Designing a minibinder against a Xaa-Pro dipeptidyl-peptidase-like protein

The surface this binder covers is made largely of loops. One is rich in glycine and offers exposed backbone for hydrogen bonding, another presents a phenylalanine, and the helices and strands beside them carry several positive charges. It belongs to a Xaa-Pro dipeptidyl-peptidase-like domain-containing protein from Gammaproteobacteria.

The target sequence, which may be one domain of the protein: MTGRPPPPERVFIDGPAGPVEALVERPATPAHGLFAVCCHPHPLYGGTMDNKVVHALARAARDVGVPAIRFNFRGVGGSQGSYDDGIGETDDALAVADWATAEFGGRPLAMGFSFGSFVAYGLALSRAAERLVLVAPPVQRFDFTQLAVPHCPWLVVQGDADELVNHEAVTGWTRSLKPAPEVSLFAGADHFFHGRISELRDAVKGWLEAS

The starting design, a 94-residue minibinder: LSEAEKRAILRRIESLLEQFRYARRQGDTAAAYALADEMKEIIREVAKENPLMQIFFDQYFDDDYDDDDDDEFFMWFDNVIRNYLRFFRRVFLR

Predicted complex (target, then binder):
């Protein structure tokens, strides 16, 4: 049980727009019976699976024994296709989750940052995720209110100095939900959690480990 | 930035990336880190010139997070620079 986790493994997953480039981060000792699907921020602003927030989310999952898959949406990095306004990107995430079910068994932990949080939300609804983590969900740019409310335990992480996502819109939205998620508001944190990535990782780990 | 400066920056980062990959293949971790730092500093200076490039910089660089071993960091950094070059062309060179 005491081993260093293996290095990330690059794989290409069959997706609806062609191969999807992914990095699989396996824990040394699996726990929780979950796998994590980590959804990256907006491709048009340079978002990829290598984004520091998405990297931290995947590591938080791996740290608690959950295999984590980061992947590039269609048209990003080595992934085929082109940007599809969140619709095709959600289909990409579903394909990754289906691959992970075959590879690991268990149930999805959906995770996403910014644009990726909208995709992760859709994944969680479509595949009945066991848990969901959203970081800086762009609730004014994408309409979460047209979607069902997840009934699994879920966490929203938000900075109150976020220059791209209005934190009051996020907290207003989450307060209106039944059931409501747990909300972790990071005082002074900006959209990219600059200087706060270790704290973000630890908060997500702590939430995943709590019963 | 002038068109000539944009093209010179692109060529410089491409050259440094090839040197970085060579240093990795040779196991020269000190050289690989020095080359990565040099590329990061160029990217930082470009970020001052363009808001989209600043958004790119902010989502990848200068953070308190550092638990990757050398090989994981180098793989990550290579991926980031490849995506940076693609993003740079889109923003500046169409």
């Amino acid at each position: 049980m005491t081993g260093r986790p293996p290095p990330p493994e690059r794989v290409f997953i069959d997706g609806p727009a062609g191969p999807v480039e992914a990095l699989v981060e396996r824990p040394a000792t699996p726990a929780h019976g979950l796998f994590a699907v980590c959804c990256h921020p907006h491709p048009l602003y340079g978002g990829t699976m290598d984004n520091k927030v998405v990297h931290a989310l995947a590591r938080a999952a791996r740290d608690v024994g959950v295999p984590a898959i980061r992947f590039n949406f269609r048209g990003v990095g080595g992934s085929q296709g082109s940007y599809d306004d969140g619709i095709g990107e959600t289909d990409d995430a579903l394909a990754v989750a289906d691959w992970a079910t075959a590879e690991f068994g268990g149930r999805p932990l959906a995770m996403g940052f910014s644009f990726g949080s909208f995709v992760a939300y859709g994944l969680a609804l479509s595949r009945a995720a066991e848990r969901l983590v959203l970081v800086a969900p762009p609730v004014q740019r994408f309409d979460f209110t047209q979607l069902a409310v997840p009934h699994c335990p879920w966490l929203v992480v938000q900075g109150d100095a976020d220059e791209l996502v209005n934190h009051e819109a996020v907290t207003g939205w989450t307060r209106s939900l039944k059931p409501a998620p747990e909300v972790s508001l990071f005082a002074g944190a900006d959209h990219f959690f600059h200087g706060r990535i270790s704290e973000l990782r630890d908060a997500v780990k702590g939430w995943l480990e709590a019963s | 930035l002038s068109e000539a400066e944009k093209r010179a920056i692109l060529r410089r980062i491409e050259s440094l990336l090839e040197q970085f990959r060579y240093a990795r293949r040779q196991g020269d971790t000190a050289a690989a880190y020095a080359l990565a730092d040099e590329m990061k500093e160029i990217i930082r200076e470009v970020a001052k010139e363009n808001p989209l490039m600043q958004i790119f910089f902010d989502q990848y660089f200068d953070d308190d997070y550092d638990d990757d071993d050398d090989d994981e960091f180098f793989m990550w950094f290579d991926n980031v620079i490849r995506n940076y070059l693609r993003f740079f062309r889109r923003v500046f060179l169409r």

The binder meets the target with its third and fourth helices and the acidic loop between them. Every structure and outcome here reflects how a prediction model sees the interface, and none is a laboratory measurement. Each variant is made from the current lead, the best design so far, and compared with it.

1. The first variant is D64L+Y65E+V80K. In the binder's loop, D64 hydrogen-bonds to the backbone of target I197 and S198, and Y65 lies against target H55, A56, R59, I197 and R201. V80, in helix 4, only grazes target D50. The combination is predicted to weaken binding severely. The model cannot place the variant reliably, so its contacts are unknown. Losing the tyrosine's broad packing is a plausible cause, but the three effects cannot be separated.

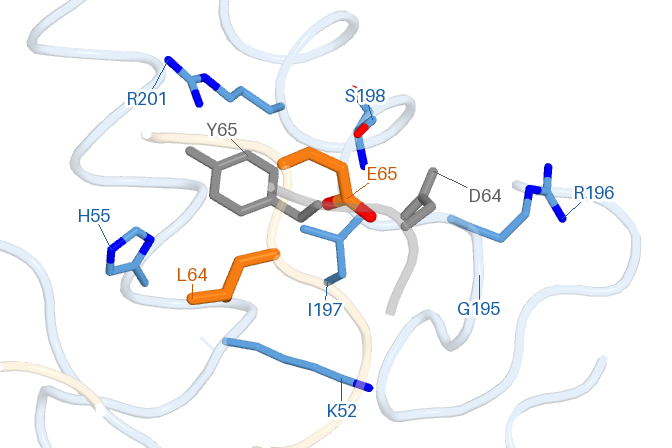
Y65E and D64L laid onto the earlier pose near target H55, I197, S198 and R201, with old side chains gray, new ones orange and target residues blue. The close-ups each come from a single predicted structure, whose polar contacts are dashed; the text follows the consensus of the predictions, so the two can differ.

2. Next comes Y60L+D64W+N79Y. Y60, in helix 3, hydrogen-bonds to target T48 and the backbone of G46 and T48, and rests on D50 and N51. D64 engages target I197 and S198, while N79, in helix 4, bonds to target R10. Predicted affinity is far lower, and no dependable pose emerges. A leucine side chain cannot make tyrosine's hydrogen bonds, although the two bulky newcomers may also be responsible.

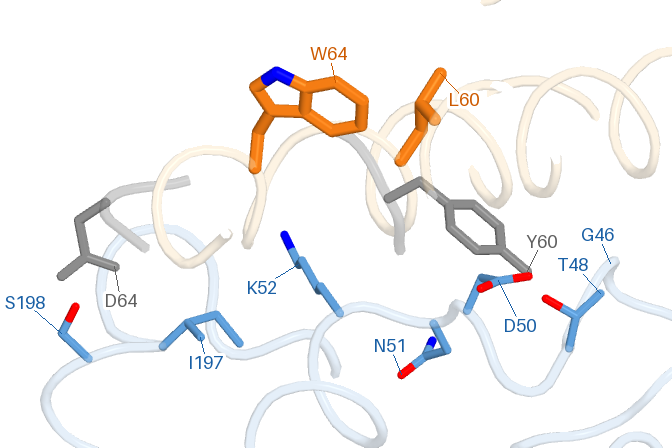
D64W and Y60L laid onto the earlier pose, with target G46, T48, D50, I197 and S198.

3. F56L replaces a helix 3 ring that sits on target G46. This mutation is predicted to diminish binding. Leucine still reaches G46, but a flat ring may cover the exposed glycine backbone better than a branched chain does. Farther away, binder D68 loses its links to target H55 and R59, which could add to the cost.

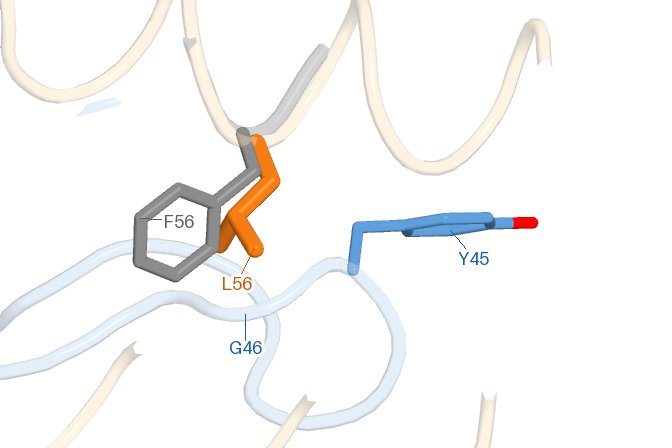
F56L beside target Y45 and G46.

4. Q59W+Y60N+N83L alters three contacts with the glycine-rich loop. Q59, in helix 3, hydrogen-bonds to target N51 and the Y45 backbone and touches F192. Y60 bonds to target G46 and T48, and N83, in helix 4, leans on the same threonine. By the model, the variant is much less likely to bind. W59 spreads over the target loop and L83 still meets T48, but the short N60 hardly reaches the tyrosine's partners. That makes the loss of Y60 the leading suspect, though it is not isolated.

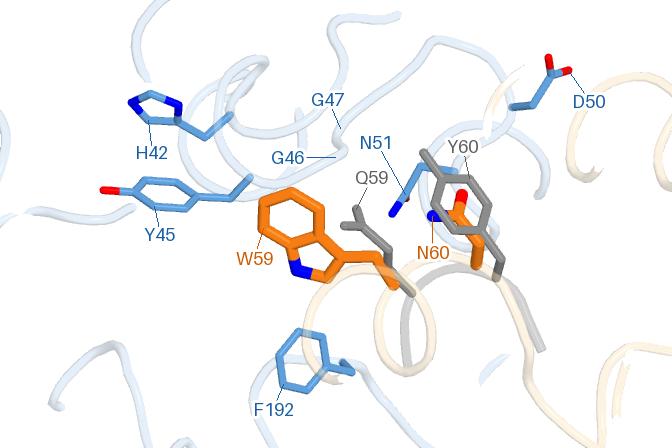
Q59W and Y60N among target Y45, G46, D50, N51 and F192.

5. D64S shortens the loop aspartate that touches target G195 and bonds to I197 and S198. The change is predicted to be tolerated, and the starting design remains the current lead. Serine makes no lasting target contact, so the aspartate's bonds appear dispensable. Their loss alone probably does not explain variants 1 and 2.

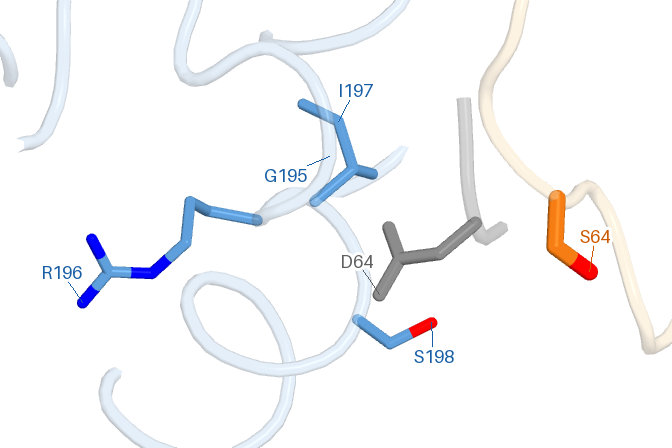
D64S next to target G195, R196, I197 and S198.

6. I55Y+D68L+N83D spans the interface. I55, in helix 3, touches target F192; loop residue D68 bonds to target H55 and pairs with R59; and N83 rests on target T48. Together the mutations are predicted to strengthen binding, and all three pass into the current lead. Y55 reaches target Y45 and L164 as well as F192, L68 lies against target H55, and D83 keeps the T48 contact. The wider packing may outweigh a lost salt bridge and the like charge that D83 brings near target D50, but no single mutation can be credited.

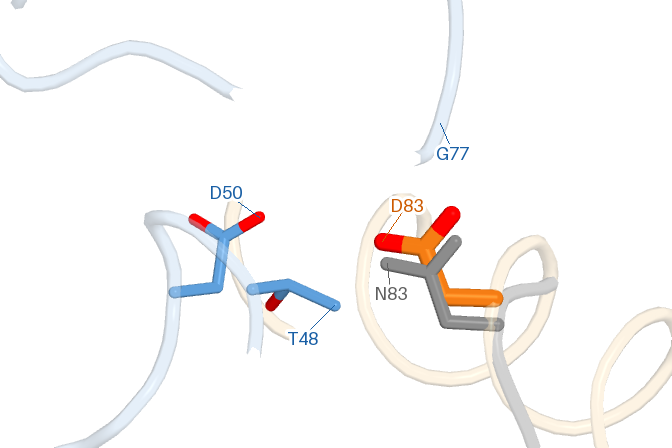
N83D with target T48, D50 and G77.

7. In D58P+D64N+D69Q, the best-connected residue is D58 in helix 3, which touches target F192 and H194 and bonds to H194 through its backbone. In the current lead, D64 only brushes target G195 to S198, and D69 skims target R4. Binding is predicted to weaken. P58 keeps F192 but loses H194, and binder Y55 slips off F192. Proline lacks an amide hydrogen and may distort the helix, though removing three negative charges near a basic surface could also matter.

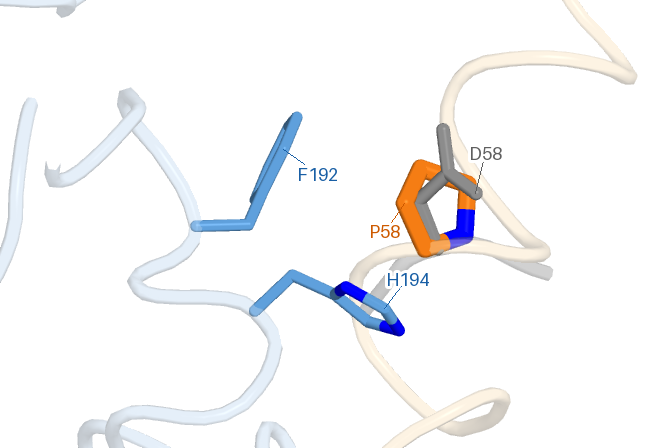
D58P facing target F192 and H194.

8. A4G removes a methyl group in helix 1, where the alanine has no regular contact with the target. Predicted affinity is essentially unchanged, and the mutation is not kept. Glycine makes no contact either, and its lower helix propensity seems to matter little so near the chain's start.

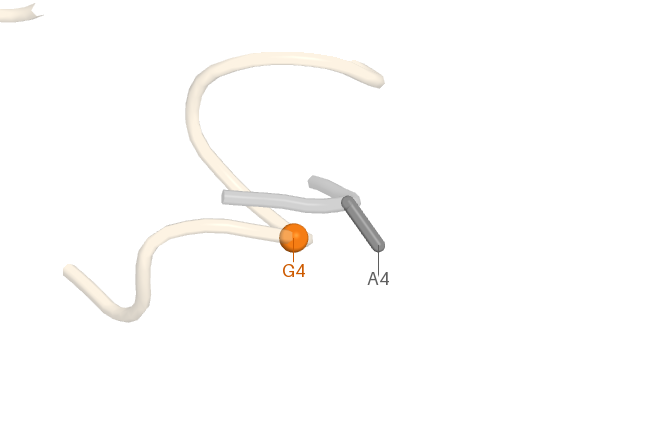
A4G, with no target residue close enough to be drawn.

9. Q59L removes the amide that bonds to target N51 and the Y45 backbone, beside F192. The substitution is predicted to be tolerated, without displacing the current lead. Leucine nestles against target P41, G46 and F192, while its backbone bonds to N51 and K52. Added nonpolar packing apparently offsets the lost side-chain hydrogen bonds.

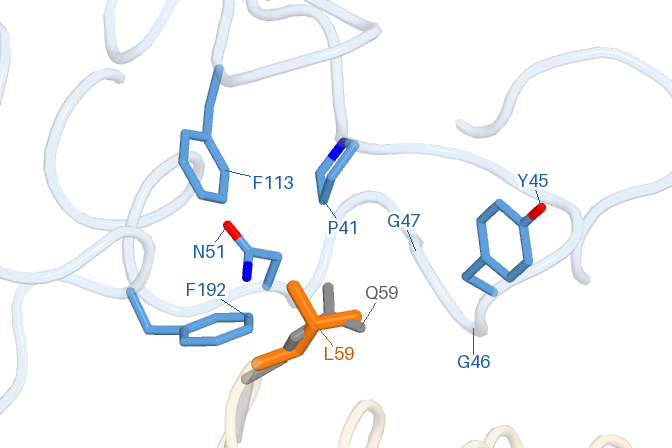
Q59L among target P41, Y45, G46, N51 and F192.

10. D58N neutralizes the aspartate lying against target F192 and H194. The model finds this variant about as likely to bind, so D58 stays. Asparagine preserves both contacts and the backbone hydrogen bond, suggesting that the charge contributes little.

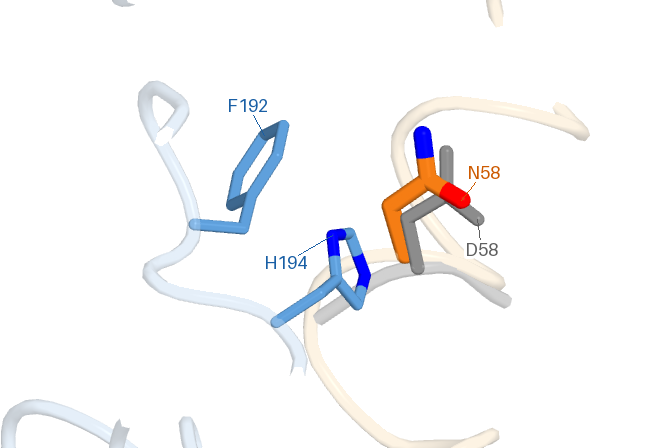
D58N alongside target F192 and H194.

11. D62R reverses the charge of a loop residue in only glancing contact with target K52 and H194. Predicted affinity holds level, and the current lead stands. Arginine forms a salt bridge with target D190 and a hydrogen bond with H194. However, binder D58 stops packing against H194 and binder Q59 loses its backbone bond to target K52, so gains and losses may cancel.

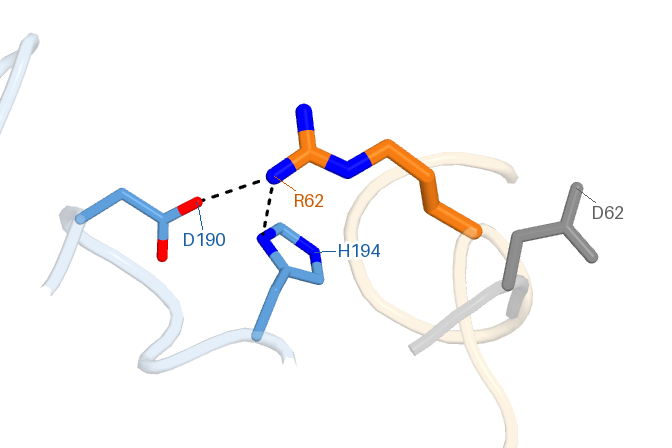
D62R near target D190 and H194, with the old binder laid onto the new pose.

12. R90K changes a helix 4 arginine that hydrogen-bonds to the backbone of target P43 and L44. The exchange is predicted to leave binding much as it is and is not carried forward. Lysine gives up those bonds and merely brushes target G75, implying that they are not essential.

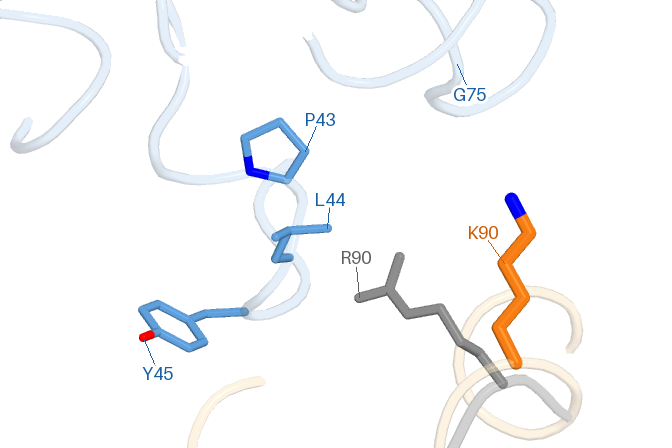
R90K near target P43, L44 and G75.

13. F87P replaces the helix 4 ring that covers target Y45 and G46. It is predicted to be highly damaging. Proline holds no stable contact with the target, and binder Q59 loses its backbone bond to target K52. The variant probably pays both for the missing ring and for a disturbed helix.

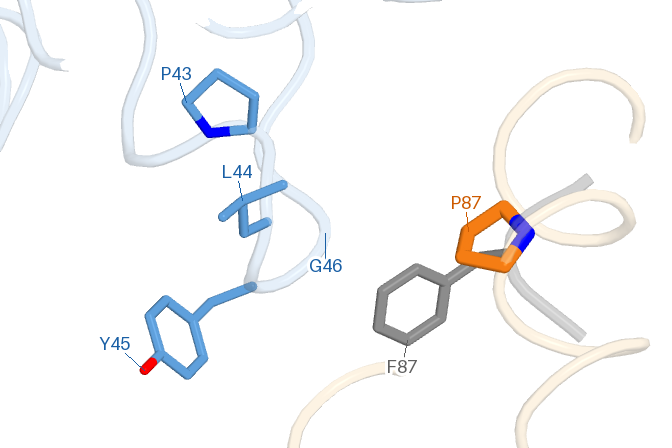
F87P opposite target P43, L44, Y45 and G46.

14. D58L puts a nonpolar side chain where aspartate meets target F192 and H194. Predicted affinity stays about the same, leaving the current lead in place. Like proline in variant 7, leucine retains only F192. Losing H194 is therefore unlikely to explain that earlier decline, which points instead to proline's backbone or the accompanying mutations.

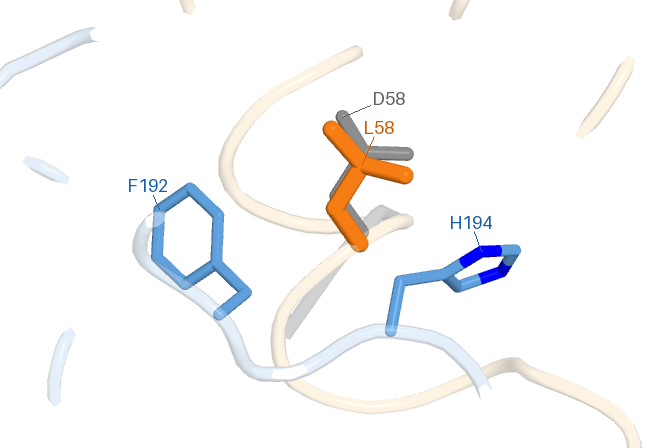
D58L with target F192 and H194.

15. F87N substitutes a small polar side chain for the ring on target Y45 and G46. Binding is predicted to diminish, though less than with proline. Asparagine scarcely reaches G46, and binder L52 also leaves target Y45. Taken together, the two substitutions suggest that the ring's packing matters in itself.

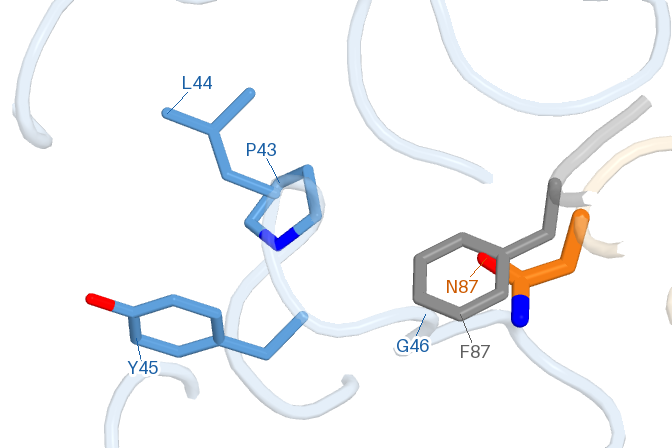
F87N by target P43, L44, Y45 and G46.

16. Y60W+L68Y+R86A changes the tyrosine bonded to target G46 and T48, the leucine on target H55, and a helix 4 arginine bonded to the backbone of target G75 and G77. According to the model, this variant is less likely to bind. W60 touches G46 and T48 without hydrogen-bonding, Y68 stays on H55, and A86 loses hold of the target. The missing bonds to target backbone, from either position 60 or 86, are a likely cause.

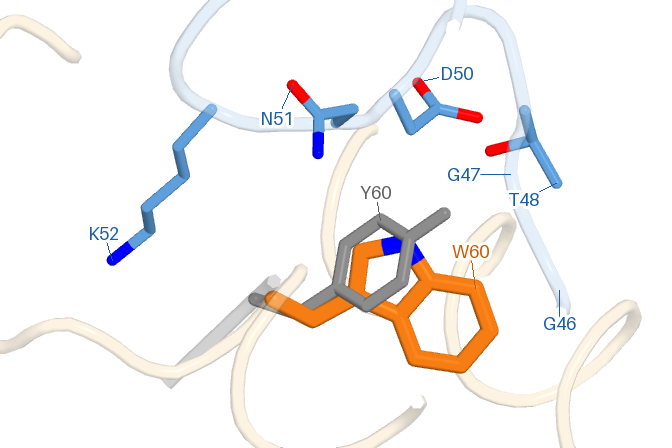
Y60W among target G46, T48, D50 and N51.

17. Y65M replaces the loop tyrosine, which now bonds to target H55 and lies against H55, A56 and I197. The mutation is predicted to boost binding and joins the current lead. Methionine settles against target K52 instead, while binder D66 gains packing against target R201 and binder D67 loses its salt bridge there. A flexible side chain may let the loop sit more comfortably, but the contacts do not clearly explain the gain.

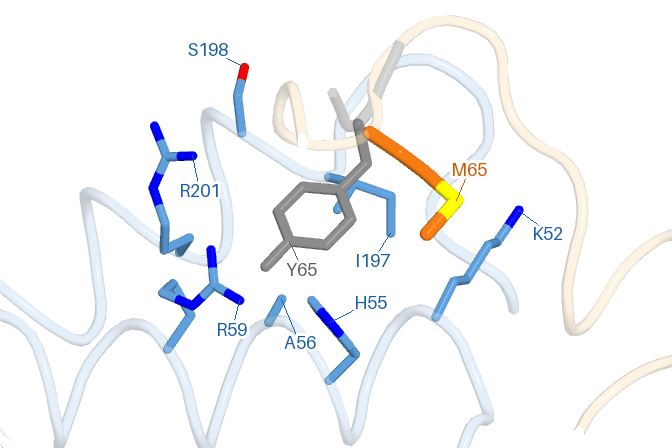
Y65M amid target K52, H55, A56, I197 and R201.

18. E72I removes a helix 4 glutamate that touches target P8 and pairs with R59, but also sits near the target's acidic E25. The change is predicted to be neutral and is not adopted. Isoleucine keeps only the P8 contact, so the lost attraction and the relieved repulsion may balance.

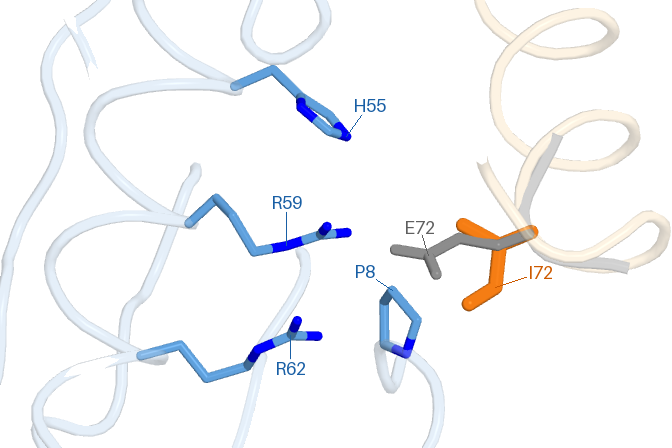
E72I with target P8, H55, R59 and R62.

The best design overall is variant 17, which carries I55Y+Y65M+D68L+N83D. Its interface is confidently modelled, and its predicted affinity is higher than that of the starting design.

Its sequence: LSEAEKRAILRRIESLLEQFRYARRQGDTAAAYALADEMKEIIREVAKENPLMQYFFDQYFDDDMDDLDDDEFFMWFDNVIRDYLRFFRRVFLR

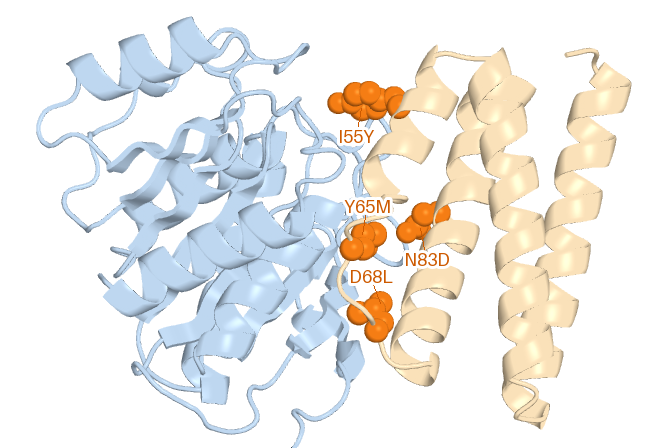
The final complex, with the target pale blue, the binder pale orange and side chains that differ from the start as orange spheres.

The predictions favor a binder that covers the target's glycine-rich loop with aromatic side chains. The clearest evidence is for binder F56 on target G46 and binder F87 on target Y45 and G46, since single replacements lower predicted affinity. Binder Y60 adds hydrogen bonds to that loop, and every variant lacking it fares worse, although each also carries other mutations. Tyrosine at binder position 55, spanning target Y45, L164 and F192, is favored as part of a set with L68 and D83. At position 65, methionine is preferred to tyrosine in that background.

The model is more permissive elsewhere on the binder. Position 58 accepts aspartate, asparagine or leucine, position 59 accepts glutamine or leucine, and the single changes at 62, 64, 72 and 90 make little difference, even when a salt bridge is gained or lost. What the predictions disfavor is giving up the rings at 56 and 87 and, probably, removing the hydrogen bonds of Y60 or placing proline in the helices that meet the target.